# An antibody Fv against the helical face of SdhE

The target, FAD assembly factor SdhE from Reinekea: MLELDVILLPFTEKRYRDLSPEDQRDYHALINCEDQDLFNWFMEKAVCPDPSIRRMVNLVLEHARQG

The starting antibody Fv: VH: QVQLQESGPGLVKPSETLSLTCTVSGGSVSSSYYLWGWIRQPPGKGLEWIGSINSKKSTSYNPSLKSRVTISVDTSKNQFSLKMNSMTAADTAVYYCARQKLVLDTGSGPYMSFYFDYWGQGTLVTVSS VL: QSALTQPPSVSGAPGQRVAISCTGSSANIGPIYAVHWYQQLPRTAPKLLIYGNKKRASGVPDRFSGSQSGTSASLVITGLQPEDEADYFCQSGDSSLRAEVFGTGTKVTVL

Binder residues are marked HC (heavy chain) or LC (light chain) and numbered sequentially along each chain, not by an antibody scheme. Residues without a chain label belong to the target.

The site is mostly helical. The target's first helix offers the hydrophobic Leu2, Val6, Ile7, Leu9 and Pro10, interspersed with the acidic Glu3, Asp5 and Glu13. Another stretch supplies Phe39 and Met43 and runs into a loop at Glu44 and Lys45, while His63 and Arg65 lie near the C-terminus. At the start, CDR-H1 and CDR-H2 lie along the first helix, CDR-H3 reaches from there to the loop, and CDR-L1 touches Phe39.

All structures and binding changes here come from a prediction model, and none is measured in the laboratory. Each step makes one or more swaps in the parent, the best design up to that point, and is judged against it.

## CDR-H1 and the center of the site

Once HC p.Tyr33Ile is introduced, the Fv becomes a weaker binder in the prediction. In the parent, HC Tyr33 rests on target Pro10 and hydrogen-bonds to His63. The variant has no reliable pose, so its contacts are unknown. A short, branched side chain may cover a proline less well than a flat ring does. The tyrosine stays.

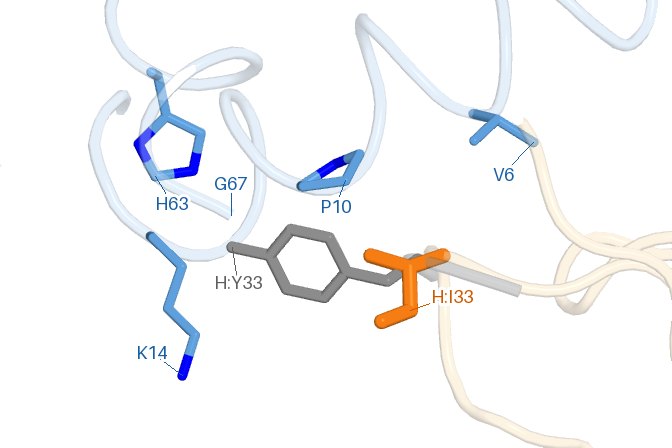
HC p.Tyr33Ile near target Pro10 and His63, with the old side chain gray, the new one orange and target residues blue. Each close-up shows one of several predicted models, with close polar atoms joined by dashes; the description keeps to bonds found in a majority of the models.

In the event of HC p.Leu35Val/LC p.Lys54Ser, predicted affinity increases greatly. HC Leu35 touches target Leu2 and Val6, whereas the smaller valine touches only Leu2. LC position 54, in CDR-L2, has no lasting contact in either form. Meanwhile HC Tyr33 gives up its bond to His63 and meets Gly67, so that bond appears dispensable. The valine may let the helix settle differently, but the contacts do not explain the gain, and neither swap is tested alone. Both pass into the new parent.

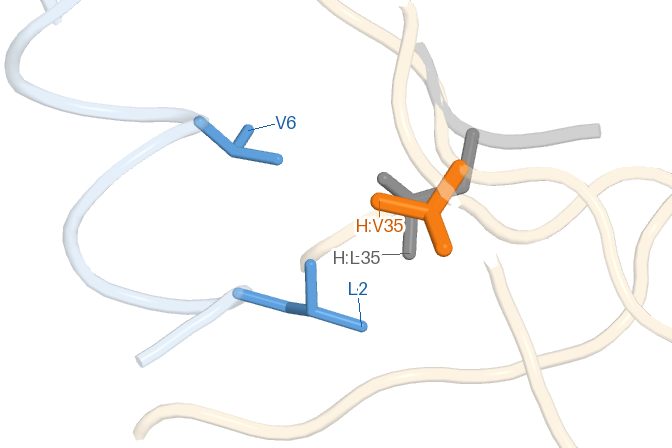
HC p.Leu35Val beside target Leu2 and Val6.

Introducing HC p.Met112Val/p.Phe114Asn is expected to lower binding sharply. These CDR-H3 positions sit in the middle of the interface: HC Met112 spans target Glu3, Ile7, Phe39 and Met43, and HC Phe114 covers Leu2, Glu3 and Val6. The model cannot place the variant with confidence. Shortening one side chain and making the other small and polar plausibly removes much of the hydrophobic core, and the pair is dropped.

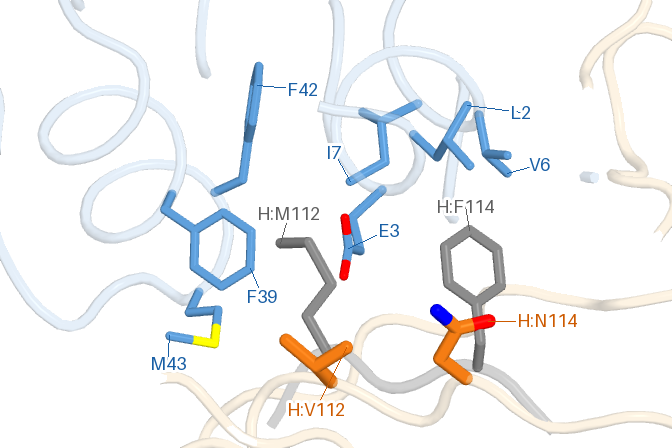
HC p.Met112Val/p.Phe114Asn, laid onto the parent's pose, among target Leu2, Glu3, Val6, Ile7, Phe39 and Met43.

Predicted affinity for the HC p.Tyr33Ser/p.Met112Ile variant goes down steeply. HC Ser33 only grazes target Val6 and Pro10, where the tyrosine lay against Pro10 and Gly67. HC Ile112 keeps the methionine's partners and adds Phe42. The missing ring is the visible deficit, although a branched residue could also fit poorly in the place of a flexible methionine. Neither swap is kept.

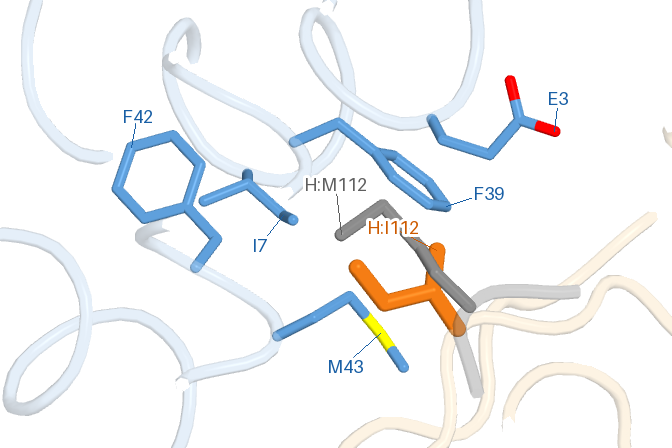
HC p.Met112Ile with target Glu3, Ile7, Phe39, Phe42 and Met43.

## Around Glu3, Asp5 and Pro10

When LC p.Tyr33Arg is modeled, the complex is stabilized. LC Tyr33, in CDR-L1, hardly reaches target Glu3, but the arginine forms a salt bridge with it. The neighboring LC Ile32 also gains contact with Lys45. Because this swap stands alone, the improvement is its own, most likely because a long, positive side chain complements the carboxylate. This variant becomes the parent.

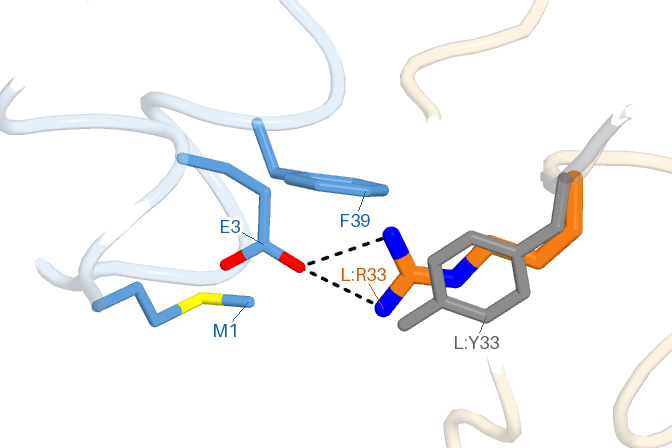
LC p.Tyr33Arg with target Met1, Glu3 and Phe39.

Per the model, HC p.Tyr33Phe/p.Leu104Ile probably impairs recognition of the target severely. HC Phe33 lies on target Pro10 and Gly67 just as the tyrosine does. In CDR-H3, HC Leu104 rests on Met43, but the isoleucine meets Ile7 instead. That change of partner suggests a shifted loop, though the lost tyrosine hydroxyl cannot be ruled out as a cause. The parent stands.

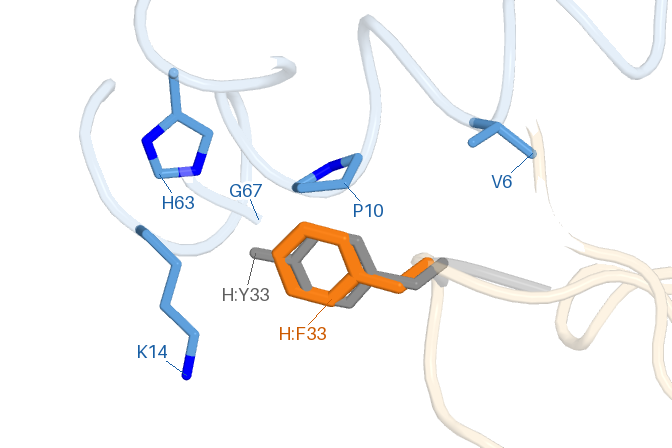
HC p.Tyr33Phe near target Pro10, His63 and Gly67.

Once HC p.Ser58Lys/LC p.Ile32Val is introduced, the Fv becomes a tighter binder by the model's estimate. HC Ser58, in CDR-H2, only brushes target Leu2 and Asp5. The lysine lies against both and forms a salt bridge with Asp5, as suits a hydrocarbon stem ending in a positive charge. LC Val32 retains the isoleucine's contacts with Phe39, Met43 and Lys45. The new ion pair is the likelier source of the gain, but the swaps are not separated, and both are carried forward.

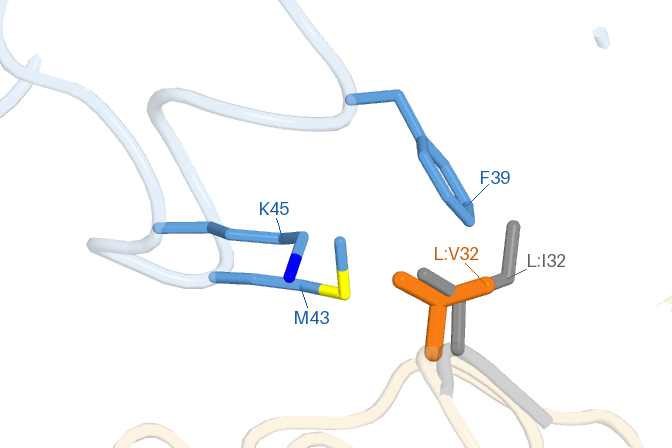
LC p.Ile32Val against target Phe39, Met43 and Lys45.

In the event of HC p.Tyr33Arg/p.Ser52Glu, computed affinity decreases greatly. HC Arg33 still touches target Pro10, and HC Glu52 presses on Leu2, which the serine scarcely reached. Elsewhere, packing is lost between HC Lys58 and Asp5, HC Ser60 and Leu2, and LC Arg33 and Phe39. A larger, charged residue beside Leu2 may crowd the helix out of position, and arginine may be a poor substitute for the ring. Both swaps are discarded.

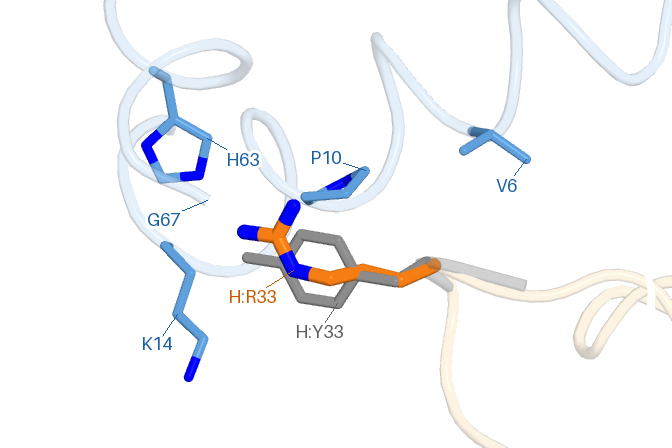
HC p.Tyr33Arg near target Val6, Pro10 and Lys14.

Introducing HC p.Asn54Asp/p.Pro110Ala is predicted to leave binding essentially intact. In CDR-H2, HC Asp54 stays on target Leu2 but replaces the asparagine's hydrogen bond to Asp5 with a close approach of like charges. In CDR-H3, HC Ala110 keeps the proline's contacts with Met43 and Lys45, and HC Gly107 gains a main-chain hydrogen bond to the backbone of Met43. A penalty and a gain may cancel, or both may be small. The parent is unchanged.

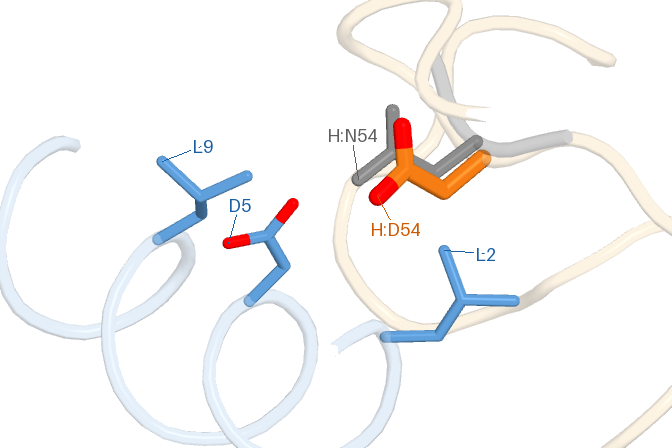
HC p.Asn54Asp with target Leu2, Asp5 and Leu9.

## Along CDR-H3 and in the neighboring loops

Predicted affinity for the HC p.Ser108Gly/LC p.Lys55Asn variant goes down sharply. Neither position, the first in CDR-H3 and the second in CDR-L2, makes a stable target contact before or after. The damage appears nearby: HC Leu104 moves from target Met43 to Ile7, and HC Thr106 loses both its contact with Met43 and its hydrogen bond to Glu44. The effect seems indirect, and the pair is set aside.

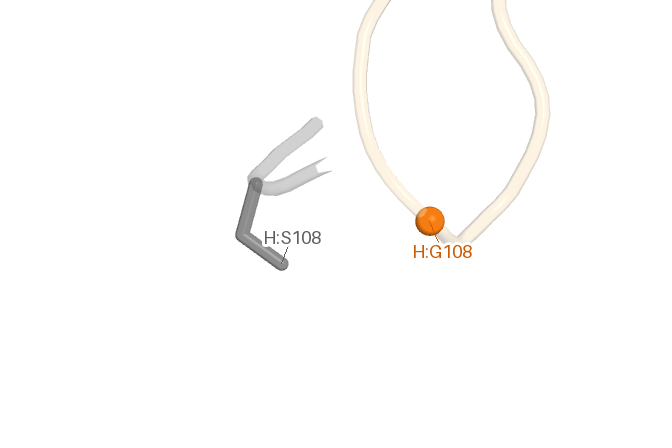
HC p.Ser108Gly, with the parent laid onto the new pose and no target residue close enough to draw.

When HC p.Ser108Gly is modeled alone, the complex is strongly destabilized. Again HC Leu104 and HC Thr106 leave target Met43, and the bond to Glu44 disappears. This swap is therefore enough to cause the loss. Glycine allows the backbone many more conformations, so the serine, which is retained, probably helps shape the loop for its neighbors without binding the target itself.

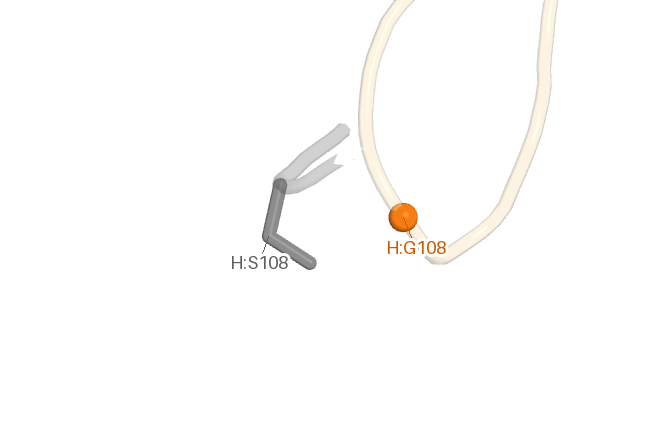
HC p.Ser108Gly as a single swap, with the parent laid onto the new pose and no target residue within drawing range.

Per the model, HC p.Leu102Glu/p.Thr106Asp probably weakens recognition a great deal. In the parent, HC Leu102 lies on target Glu3, Val6 and Ile7, while HC Thr106 touches Met43 and Glu44 and hydrogen-bonds to Glu44 and Arg65. No trustworthy pose emerges for the variant. Each swap would bring a carboxylate near an acidic target residue, and the first would also put charge on a hydrophobic patch. Neither is adopted.

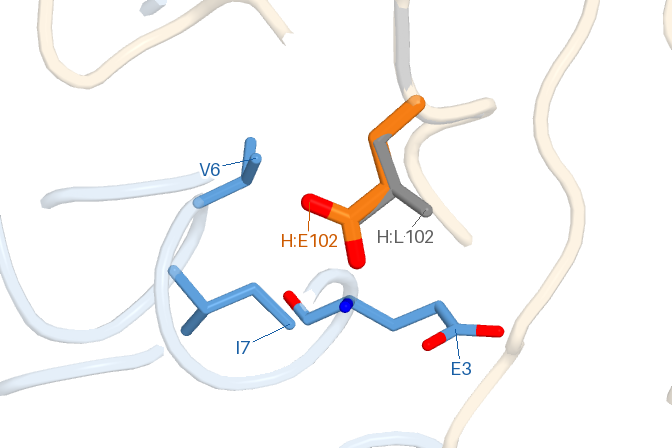
HC p.Leu102Glu, laid onto the parent's pose, beside target Glu3, Val6 and Ile7.

Once LC p.Lys55Asn is introduced alone, the Fv is predicted to be neither a tighter nor a weaker binder. Lysine and asparagine alike lack any persistent target contact. This supports the reading that HC p.Ser108Gly accounts for the loss when the two are combined. With no clear gain, the parent keeps its lysine.

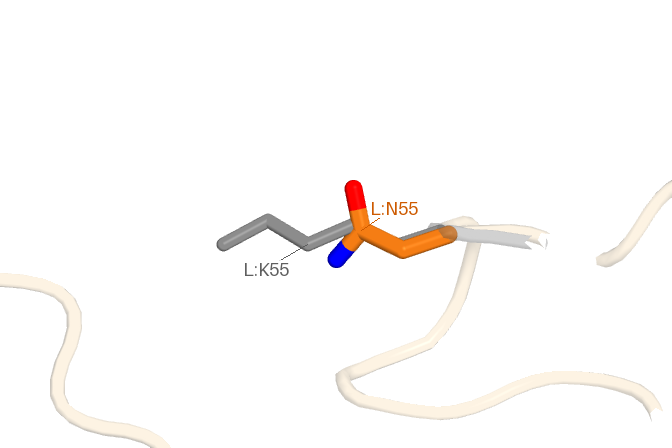
LC p.Lys55Asn, with no target residue near enough to be shown.

In the event of HC p.Leu104Gly/p.Thr106Ile, affinity is expected to decrease steeply. Neither new residue holds on to the target, so the packing on Met43 and the hydrogen bonds to Glu44 and Arg65 go. HC Pro110 also leaves Met43 and Lys45, and LC Val32 leaves Phe39. Glycine has no side chain to bury and isoleucine no hydroxyl to offer, and together they appear to loosen this whole flank. The parent remains.

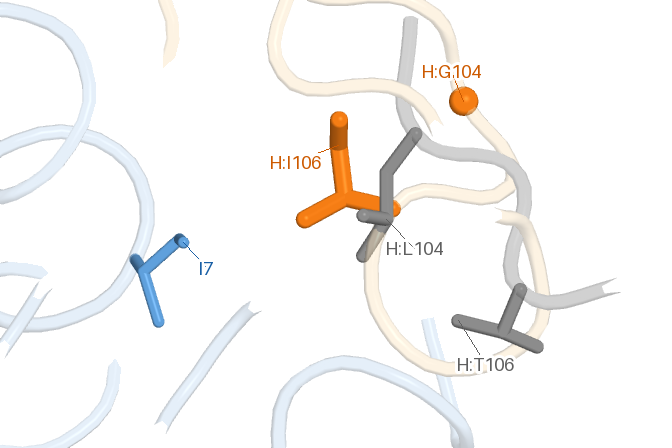
HC p.Leu104Gly/p.Thr106Ile near target Ile7, with the parent laid onto the new pose.

Introducing HC p.Phe114Tyr will, by the model's account, lower binding drastically. The swap adds only a hydroxyl to the ring that covers target Leu2, Glu3 and Val6, yet the variant cannot be placed reliably. The pocket may have neither room nor a bonding partner for a polar group, which would also fit the earlier result with asparagine here. The phenylalanine stays.

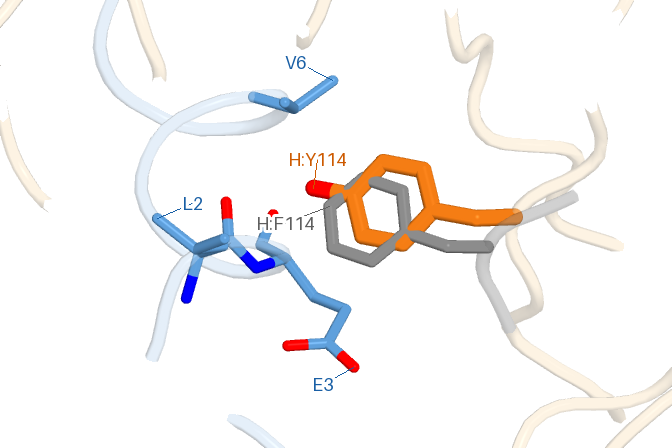
HC p.Phe114Tyr with target Leu2, Glu3 and Val6.

Predicted affinity for the HC p.Asn54Ser/p.Met112Leu variant goes down by a wide margin. HC Ser54 still hydrogen-bonds to target Asp5 but no longer touches Leu2. HC Leu112 keeps the methionine's partners, yet HC Leu104 and HC Thr106 come off Met43 and the bond to Glu44 breaks. Branching at HC position 112 may displace the loop, although the serine could share the blame. The pair is not kept.

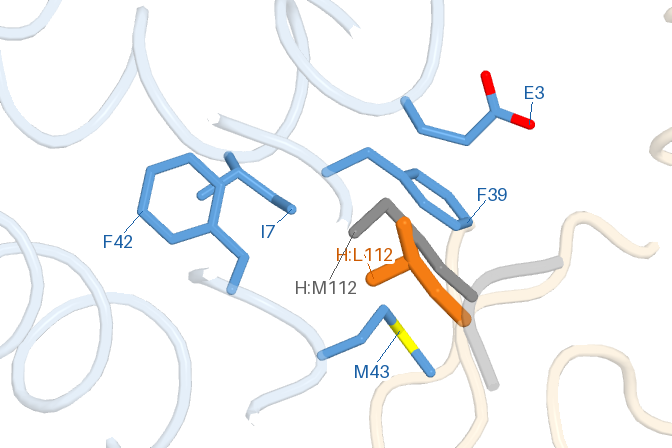
HC p.Met112Leu among target Glu3, Ile7, Phe39, Phe42 and Met43.

## The whole interface

The best design overall carries HC p.Leu35Val/p.Ser58Lys and LC p.Ile32Val/p.Tyr33Arg/p.Lys54Ser. Its predicted binding is far better than that of the starting Fv, and its interface is modeled with confidence.

Its sequence: VH: QVQLQESGPGLVKPSETLSLTCTVSGGSVSSSYYVWGWIRQPPGKGLEWIGSINSKKKTSYNPSLKSRVTISVDTSKNQFSLKMNSMTAADTAVYYCARQKLVLDTGSGPYMSFYFDYWGQGTLVTVSS VL: QSALTQPPSVSGAPGQRVAISCTGSSANIGPVRAVHWYQQLPRTAPKLLIYGNSKRASGVPDRFSGSQSGTSASLVITGLQPEDEADYFCQSGDSSLRAEVFGTGTKVTVL

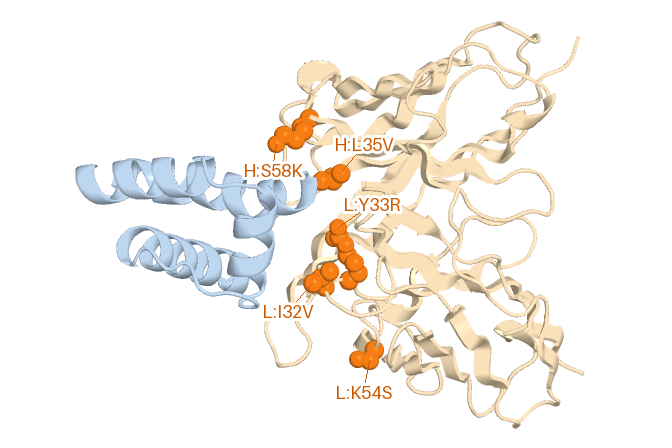
The final complex, with the target pale blue, the binder pale orange and side chains that differ from the start as orange spheres.

The predictions favor a hydrophobic center with positive charge at its edge. HC Leu102, HC Met112 and HC Phe114 cover the surface formed by target Leu2, Val6, Ile7, Phe39 and Met43. Phenylalanine is preferred to tyrosine at HC 114. Every variant lacking HC Met112 is predicted to bind much worse, though each also carries another swap. Tyrosine remains the best residue tried at HC 33, over Pro10, and the smaller valine at HC 35 belongs to a strongly favored pair.

At the edge, the model favors long, basic side chains: LC Arg33 for target Glu3 and, with less direct evidence, HC Lys58 for Asp5. LC Glu100 still lies close to Glu3, a possible repulsion that goes untested.

On the far flank, the predictions favor keeping HC Leu104 on target Met43, the hydroxyl-bearing HC Thr106 at Glu44 and Arg65, and HC Ser108 to support them. They argue against glycine at HC 108, polar or acidic groups in the hydrophobic center, and any swap, however conservative it looks, that draws CDR-H3 away from Met43 and Glu44.